# Side chain by side chain: a minibinder for sirohydrochlorin ferrochelatase

Sirohydrochlorin ferrochelatase, here from a flowering plant, inserts iron into a precursor to make siroheme.

Target sequence: MLESLSLPPQNALKRGNHGSSVGEFRANPDRTLPKSVKLHRVPSRTKYVPTRSLSITGNGGVTKSLRGVGSRDGVIIVDHGSRRRESNLLLNEFVAMFRERSGYPIVEPAHMELAEPSIKDAFGLCVQQGAQRVIVSPFFLFPGRHWNQDIPSLTAEAAKEHPDVAYIVTAPLGLHELLVDVMNDRIEHCLRHAQGDADECAVCAGTGKCRLY

Our 72-residue starting minibinder: QYLNEDGELTASGLNRLRVAIQRGDLSYAEFQYYKAIIREFLARNAGVLSSRYLTPDYERVFARADERYAAQ

The two are predicted to dock like this:
Amino acid sequence: MLESLSLPPQNALKRGNHGSSVGEFRANPDRTLPKSVKLHRVPSRTKYVPTRSLSITGNGGVTKSLRGVGSRDGVIIVDHGSRRRESNLLLNEFVAMFRERSGYPIVEPAHMELAEPSIKDAFGLCVQQGAQRVIVSPFFLFPGRHWNQDIPSLTAEAAKEHPDVAYIVTAPLGLHELLVDVMNDRIEHCLRHAQGDADECAVCAGTGKCRLY
Amino acid sequence: QYLNEDGELTASGLNRLRVAIQRGDLSYAEFQYYKAIIREFLARNAGVLSSRYLTPDYERVFARADERYAAQ
Repeated sequence: MLESLSLPPQNALKRGNHGSSVGEFRANPDRTLPKSVKLHRVPSRTKYVPTRSLSITGNGGVTKSLRGVGSRDGVIIVDHGSRRRESNLLLNEFVAMFRERSGYPIVEPAHMELAEPSIKDAFGLCVQQGAQRVIVSPFFLFPGRHWNQDIPSLTAEAAKEHPDVAYIVTAPLGLHELLVDVMNDRIEHCLRHAQGDADECAVCAGTGKCRLY
Repeated sequence: QYLNEDGELTASGLNRLRVAIQRGDLSYAEFQYYKAIIREFLARNAGVLSSRYLTPDYERVFARADERYAAQ
């Protein structure tokens, strides 16, 4: 039963799961973000790494900063909005998580419709915090009319009140390979919980939903 | 300004208060008043929110503001 090395060297793949892991760990049980975020750096995986902004000030030189998110950037994370207050509050929780993990100083939620804050409200709040560039990031799984038309239109309207502030609307989450990893992590964790091999994740905790029927 | 017509804190008011506290836009009395309201709001909604990110986010904002007022 103990094969030679077969130890699941990879399996534990961590598959990202966390608790257990990812890379070489080597003895790392936990696991961590497997994770694409486990301490290794590869250029193609620099997403979510805190932005490096370098300001080069020189006599007669040009001031440059790296093209990441800096202290004069406001990030708006926007969803559709819901008549359900609880759903809208969950976006606040995600934004707080995003602030903590990204380190970005200005991050605000917005709803495209049905709830406040609107994109206009969030845009103004970013400017009030010192943003000179606003980055509107759609929290949608797939491209559609909202990304193609509605959010750009609402953002352009909001920007009219702040003519000296630049803006960009980024791609939605879409068919991103990292979403496959997230989904698999959820599947594996819930299956381990159902087998008695792990505690409930924070989402399932106390609900009783994560079990075999 | 931060509360709706029924005197209840809204999600938009919550966000605007965080920024106002961070910027030092409130008097000390206003800060204490709204801090208590935010704490009650977060506690009342703890069954919906995980309390892992949003509550600590606000407690850090409060701690920094407390330091600022103490230095005055």

The site on the target spans a helical stretch from Arg85 to Glu100, a strand carrying Glu108 and Pro109, a loop with Glu116 and Pro117, and another helix bearing Leu125, Gln128 and Gln129. All structures and binding outcomes here are computer predictions, not measurements. Each mutant is built on and compared with the reference, the best design so far.

## D57E

Asp57, in the binder's third helix, touches the target's Ala96 and forms a salt bridge with Arg99. What's the call on D57E: keep, cut or indifferent?

Keep: predicted binding improves, and this becomes the reference. Glu57 preserves both contacts and also packs against Arg99, while the binder's Arg52 gains a backbone hydrogen bond to Glu93. The extra methylene probably lets the acid lie along the arginine.

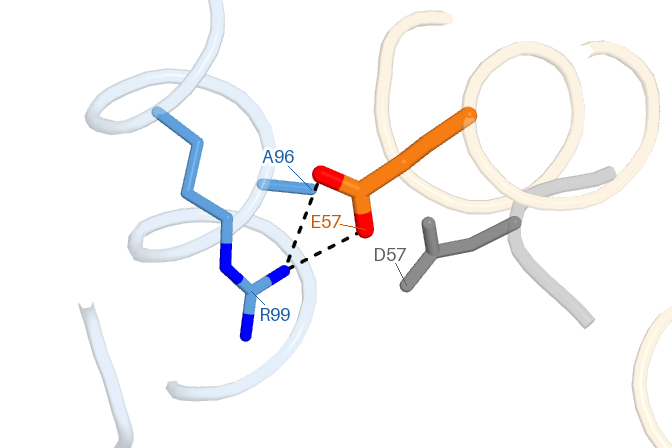
D57E beside Ala96 and Arg99, with the old side chain gray, the new one orange and target residues blue. The close-ups each come from a single predicted structure, whose polar contacts are dashed; the text follows the consensus of the predictions, so the two can differ.

## A11L/R23M

In the binder's first helix, Ala11 grazes the target's Asn92 and Glu116, and Arg23 rests on Gln128, hydrogen-bonding to its backbone. Should we worry that A11L/R23M will wreck binding?

No, it is predicted to enhance it, and both swaps join Glu57 in the reference. Leu11 packs against Asn88 and Leu89, and Met23 stays on Gln128 without the hydrogen bond. Binder residues 11 and 12 gain backbone hydrogen bonds to Glu116, and Asn15 bonds to Asn92, though Arg52 loses its new bond. Leucine may seat the helix better, but the pair's effects can't be separated.

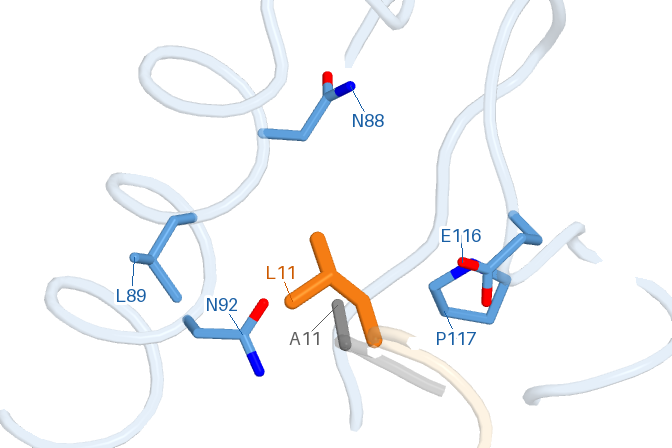
A11L among the target's Asn88, Leu89, Asn92 and Glu116.

## N15D/R16E

The binder's Asn15 bonds to Asn92 and touches Pro109, while its Arg16 lies against Leu125. Is N15D/R16E deleterious?

Yes, severely so in the prediction, which finds no convincing bound arrangement. The swaps add two acids and remove a positive charge near the target's Glu108 and Glu116, so repulsion is a plausible cause.

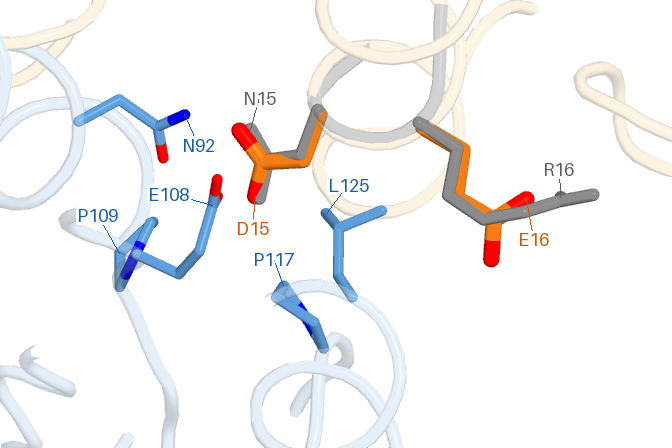
N15D/R16E overlaid on the reference pose, near Asn92, Glu108, Pro109 and Leu125.

## L9A/E57D

Leu9, in a binder loop, makes a backbone hydrogen bond to the target's Arg85, and Glu57 pairs with Arg99. If we introduce L9A/E57D, should we expect improvement?

No, expect a steep decline. Ala9 has no stable contact, and Asp57 keeps the salt bridge but loses the packing on Arg99. Both backbone bonds to Glu116 disappear, as does Met23's contact. Aspartate has already fared worse at 57, and trimming Leu9 may additionally loosen the start of the first helix.

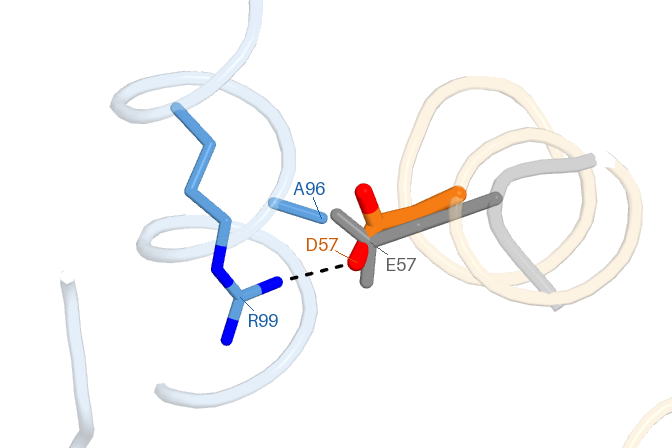
E57D next to the target's Ala96 and Arg99.

## L14F

Leu14, in the binder's first helix, only brushes Asn92. Which way does affinity move with L14F?

Downward, in the model. Phe14 does pack against Asn92, but residues 11 and 12 lose their backbone bonds to Glu116. The ring may nudge the helix, buying one contact at the expense of better ones.

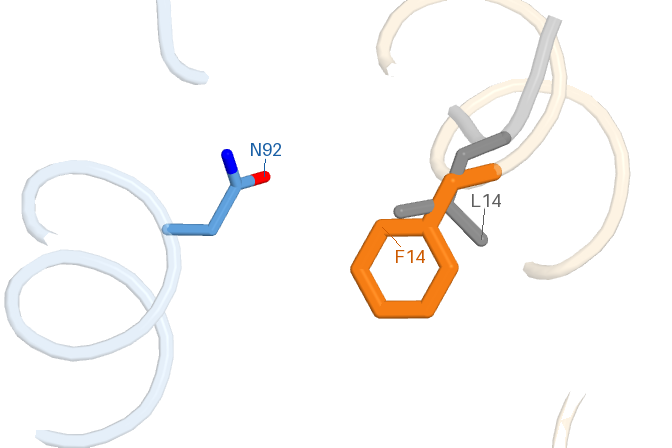
L14F beside the target's Asn92.

## L11P

The binder's Leu11 sits on Asn88 and Leu89 and bonds to Glu116 through the backbone. At a best guess, does L11P strengthen, weaken or preserve binding?

It weakens it, by this estimate. Pro11 merely skims Asn92 and Glu116, much as alanine did, and Ser12 loses its bond too. Proline lacks both leucine's reach and a backbone NH, and either could matter.

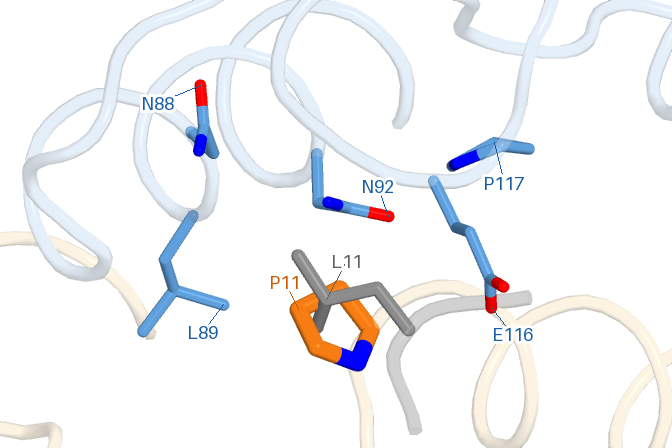
L11P with the target's Asn88, Leu89, Asn92 and Glu116.

## L54R

Leu54, in the binder's third helix, nestles against Asn92, Glu93 and Ala96, with a backbone hydrogen bond to Glu93. Keep L54R, cut it, or shrug?

Cut: predicted binding collapses, leaving no reliable docked structure. An arginine near Glu93 sounds attractive, but this spot probably needs a snug nonpolar side chain and cannot house a long, charged one.

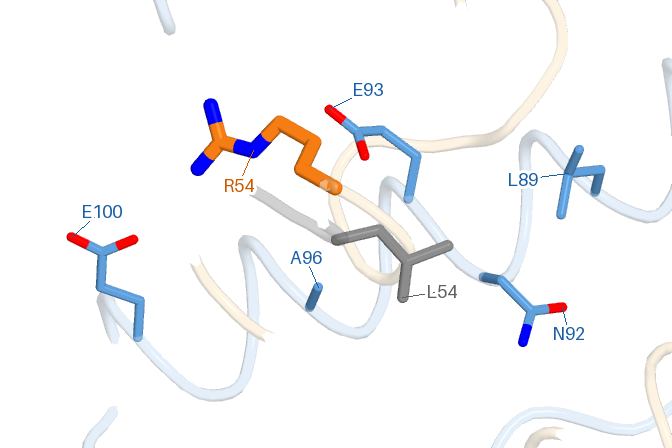
L54R overlaid on the reference pose, by Asn92, Glu93 and Ala96.

## L49M/Y53L

In the binder loop before the third helix, Leu49 touches Leu89. Tyr53 spreads over Glu93, Ala96, Met97 and Glu100, with a backbone bond to Glu93. Is L49M/Y53L cause for worry?

Yes, binding is predicted to worsen. Met49 still meets Leu89, and Leu53 holds on to Glu93 and Met97, but it misses Ala96 and Glu100. The binder's Ser50 also loses its hydrogen bond to Glu93. Losing the broad ring seems the likelier culprit, though neither swap is tested alone.

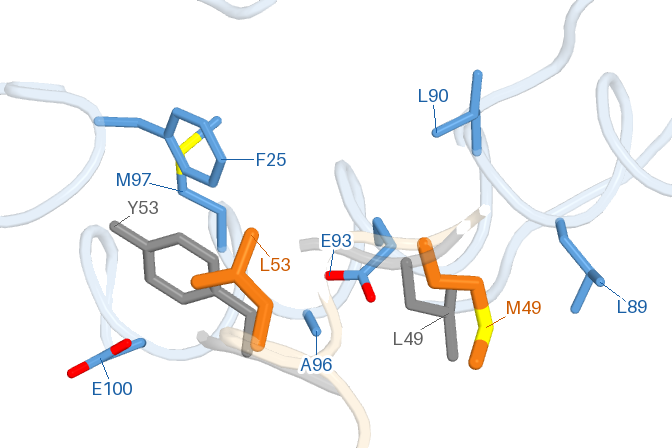
L49M/Y53L facing Leu89, Glu93, Ala96, Met97 and Glu100.

## E57N

The binder's Glu57 packs on Ala96 and Arg99 and salt-bridges the latter. Does E57N harm binding?

Yes, the model finds it harmful. Asn57 offers Arg99 just a hydrogen bond, and the Asn15 bond to Asn92 and Arg18's packing on Arg99 both go. New links from the binder's Arg60 to Glu100 and Arg52 to Glu93 don't compensate. Charge and length both appear to count at 57.

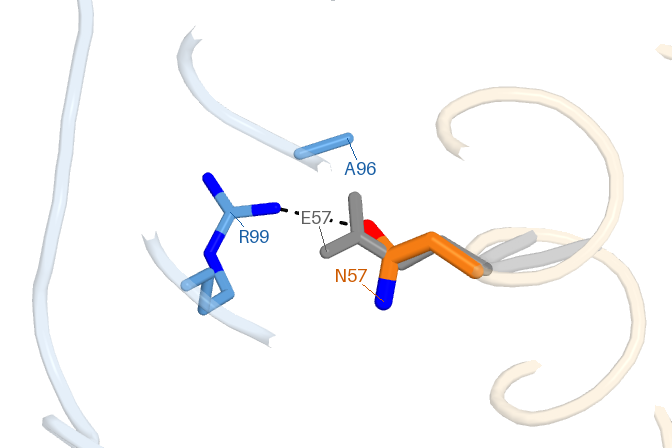
E57N alongside the target's Ala96 and Arg99.

## F41Y/L54A

Phe41, in the binder's second helix, leans on Leu89, and Leu54 lies against Asn92, Glu93 and Ala96. Should we expect a better binder from F41Y/L54A?

No, expect a much worse one, with no trustworthy placement on the target. Alanine probably leaves a gap, and tyrosine may push a hydroxyl into a greasy contact. Either could be responsible, although Leu54 has already looked hard to replace.

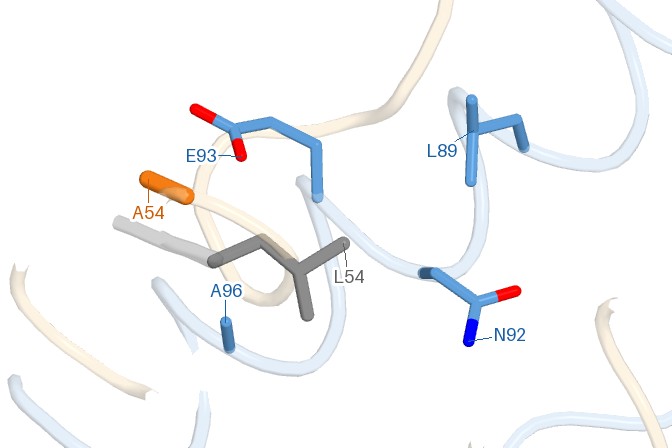
L54A overlaid on the reference pose, near Leu89, Asn92, Glu93 and Ala96.

## L14M/N15D

The binder's Leu14 lightly touches Asn92, while Asn15 bonds to it and packs on Pro109. Where does L14M/N15D take affinity?

Predicted affinity falls. Met14 finds no lasting partner. Asp15 keeps asparagine's contacts but puts a negative charge near Glu108, and both backbone bonds to Glu116 vanish. Repulsion would fit both mutants containing Asp15, but L14F lost those same bonds, so Met14 may share the blame.

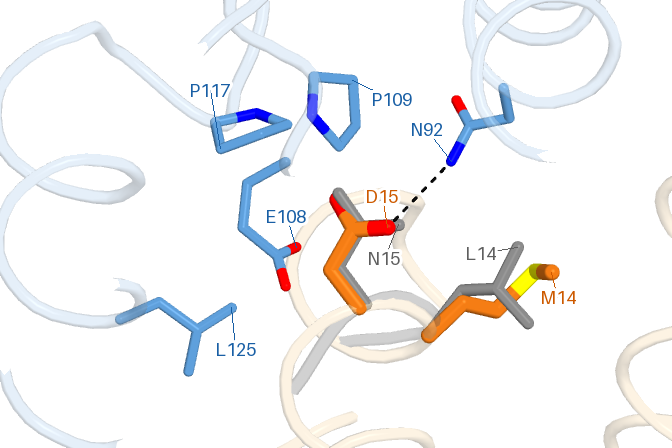
L14M/N15D near Asn92, Glu108 and Pro109, with the old binder overlaid on the new pose.

## R52K

Arg52, in a binder loop, hardly reaches Glu93. Would you estimate that R52K strengthens, weakens or preserves binding?

It preserves it, by this estimate, and the reference keeps arginine. Lys52 makes only glancing contact with the target's Arg26 and Glu93. Trading one positive side chain for another probably matters little at such a peripheral spot.

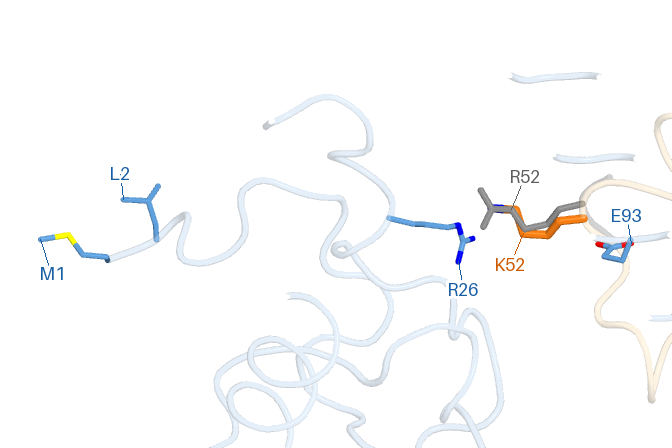
R52K near the target's Arg26 and Glu93.

## V19L/E57R

Val19, in the binder's first helix, packs against Leu125 and Gln129, and Glu57 pairs with Arg99. Is V19L/E57R a keep, a cut or a toss-up?

A cut: predicted binding drops sharply. Leu19 trades Leu125 for Gln128, and Arg57 replaces the salt bridge with a like charge beside Arg99. The binder shifts and loses its backbone bonds to Glu116. Repulsion probably contributes, and leucine may also fit poorly.

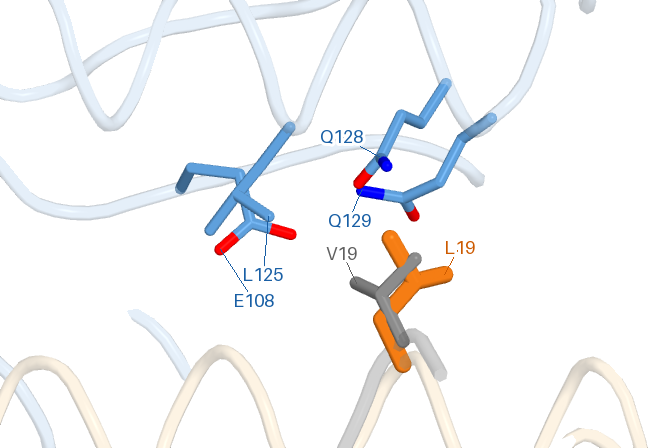
V19L among the target's Leu125, Gln128 and Gln129.

## S12E/V19L

Ser12, early in the binder's first helix, touches Pro117 and makes a backbone bond to Glu116. Val19 rests on Leu125 and Gln129. Might S12E/V19L ruin binding?

Yes, the predicted loss is large. Glu12 lands near two target acids, Glu116 and Asp121, and the backbone bonds to Glu116 break. Leu19 again leaves Leu125 for Gln128, which Met23 no longer touches. Charge repulsion and crowding are both plausible, since leucine is never tested alone at 19.

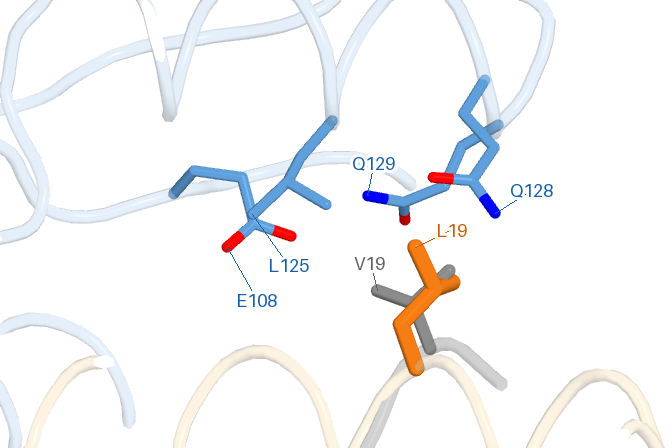
V19L with Leu125, Gln128 and Gln129 of the target.

## R52N/E57Y

The binder's Arg52 skirts Glu93, while Glu57 contacts Ala96 and salt-bridges Arg99. Is R52N/E57Y detrimental?

Yes, according to the prediction. Asn52 remains marginal, and Tyr57 packs on Arg99 with no salt bridge. The binder moves, separating Tyr53 from Glu100 and breaking Asn15's bond to Asn92. As with the other swaps at 57, the likely lesson is that Arg99 prefers an acid that can also pack against it.

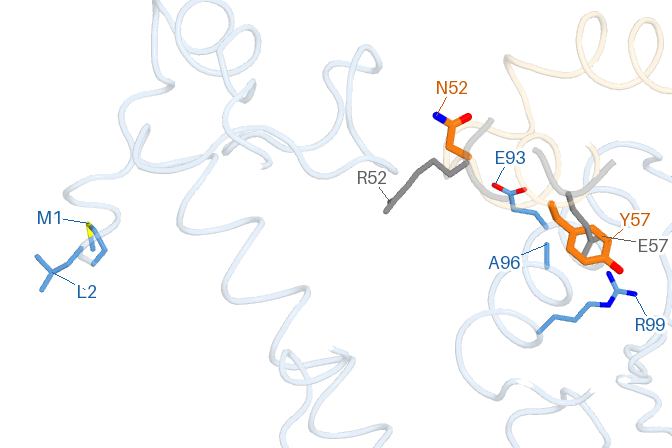
R52N/E57Y near the target's Glu93, Ala96 and Arg99.

## What this target wants

The best design carries A11L/R23M/D57E. Its predicted binding is far better than the start's, and its interface is modelled with confidence.

Final sequence: QYLNEDGELTLSGLNRLRVAIQMGDLSYAEFQYYKAIIREFLARNAGVLSSRYLTPEYERVFARADERYAAQ

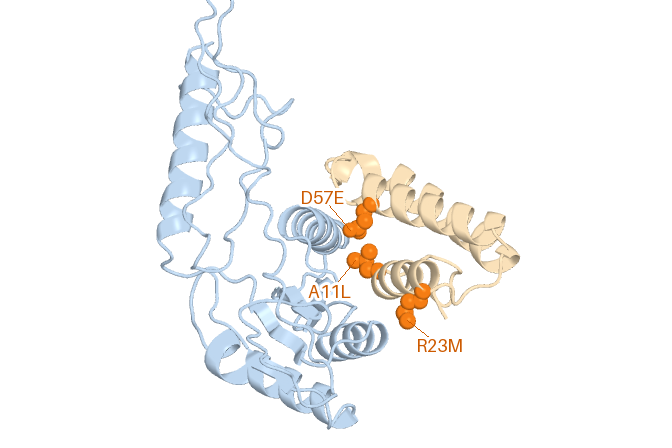
The final complex, with the target pale blue, the binder pale orange and the changed side chains as orange spheres.

The predictions favor glutamate at binder position 57, long enough to pack on the target's Arg99 while pairing with its charge. They favor leucine at 54 and, less certainly, a broad ring at 53 over the helix from Asn92 to Glu100, with nonpolar Leu11, Phe41 and Leu49 gathered around the target's Leu89.

In the binder's first helix, they favor keeping Ser12, Leu14, Asn15 and compact Val19. The backbone bonds from 11 and 12 to Glu116 look worth protecting, as many weaker mutants lose them. Methionine is acceptable at 23, and lysine does about as well as arginine at 52.

They disfavor proline at 11, extra bulk at 14, and arginine at 54. Acids at 12, 15 or 16 and a positive charge at 57 also look risky, though those warnings rest on paired swaps.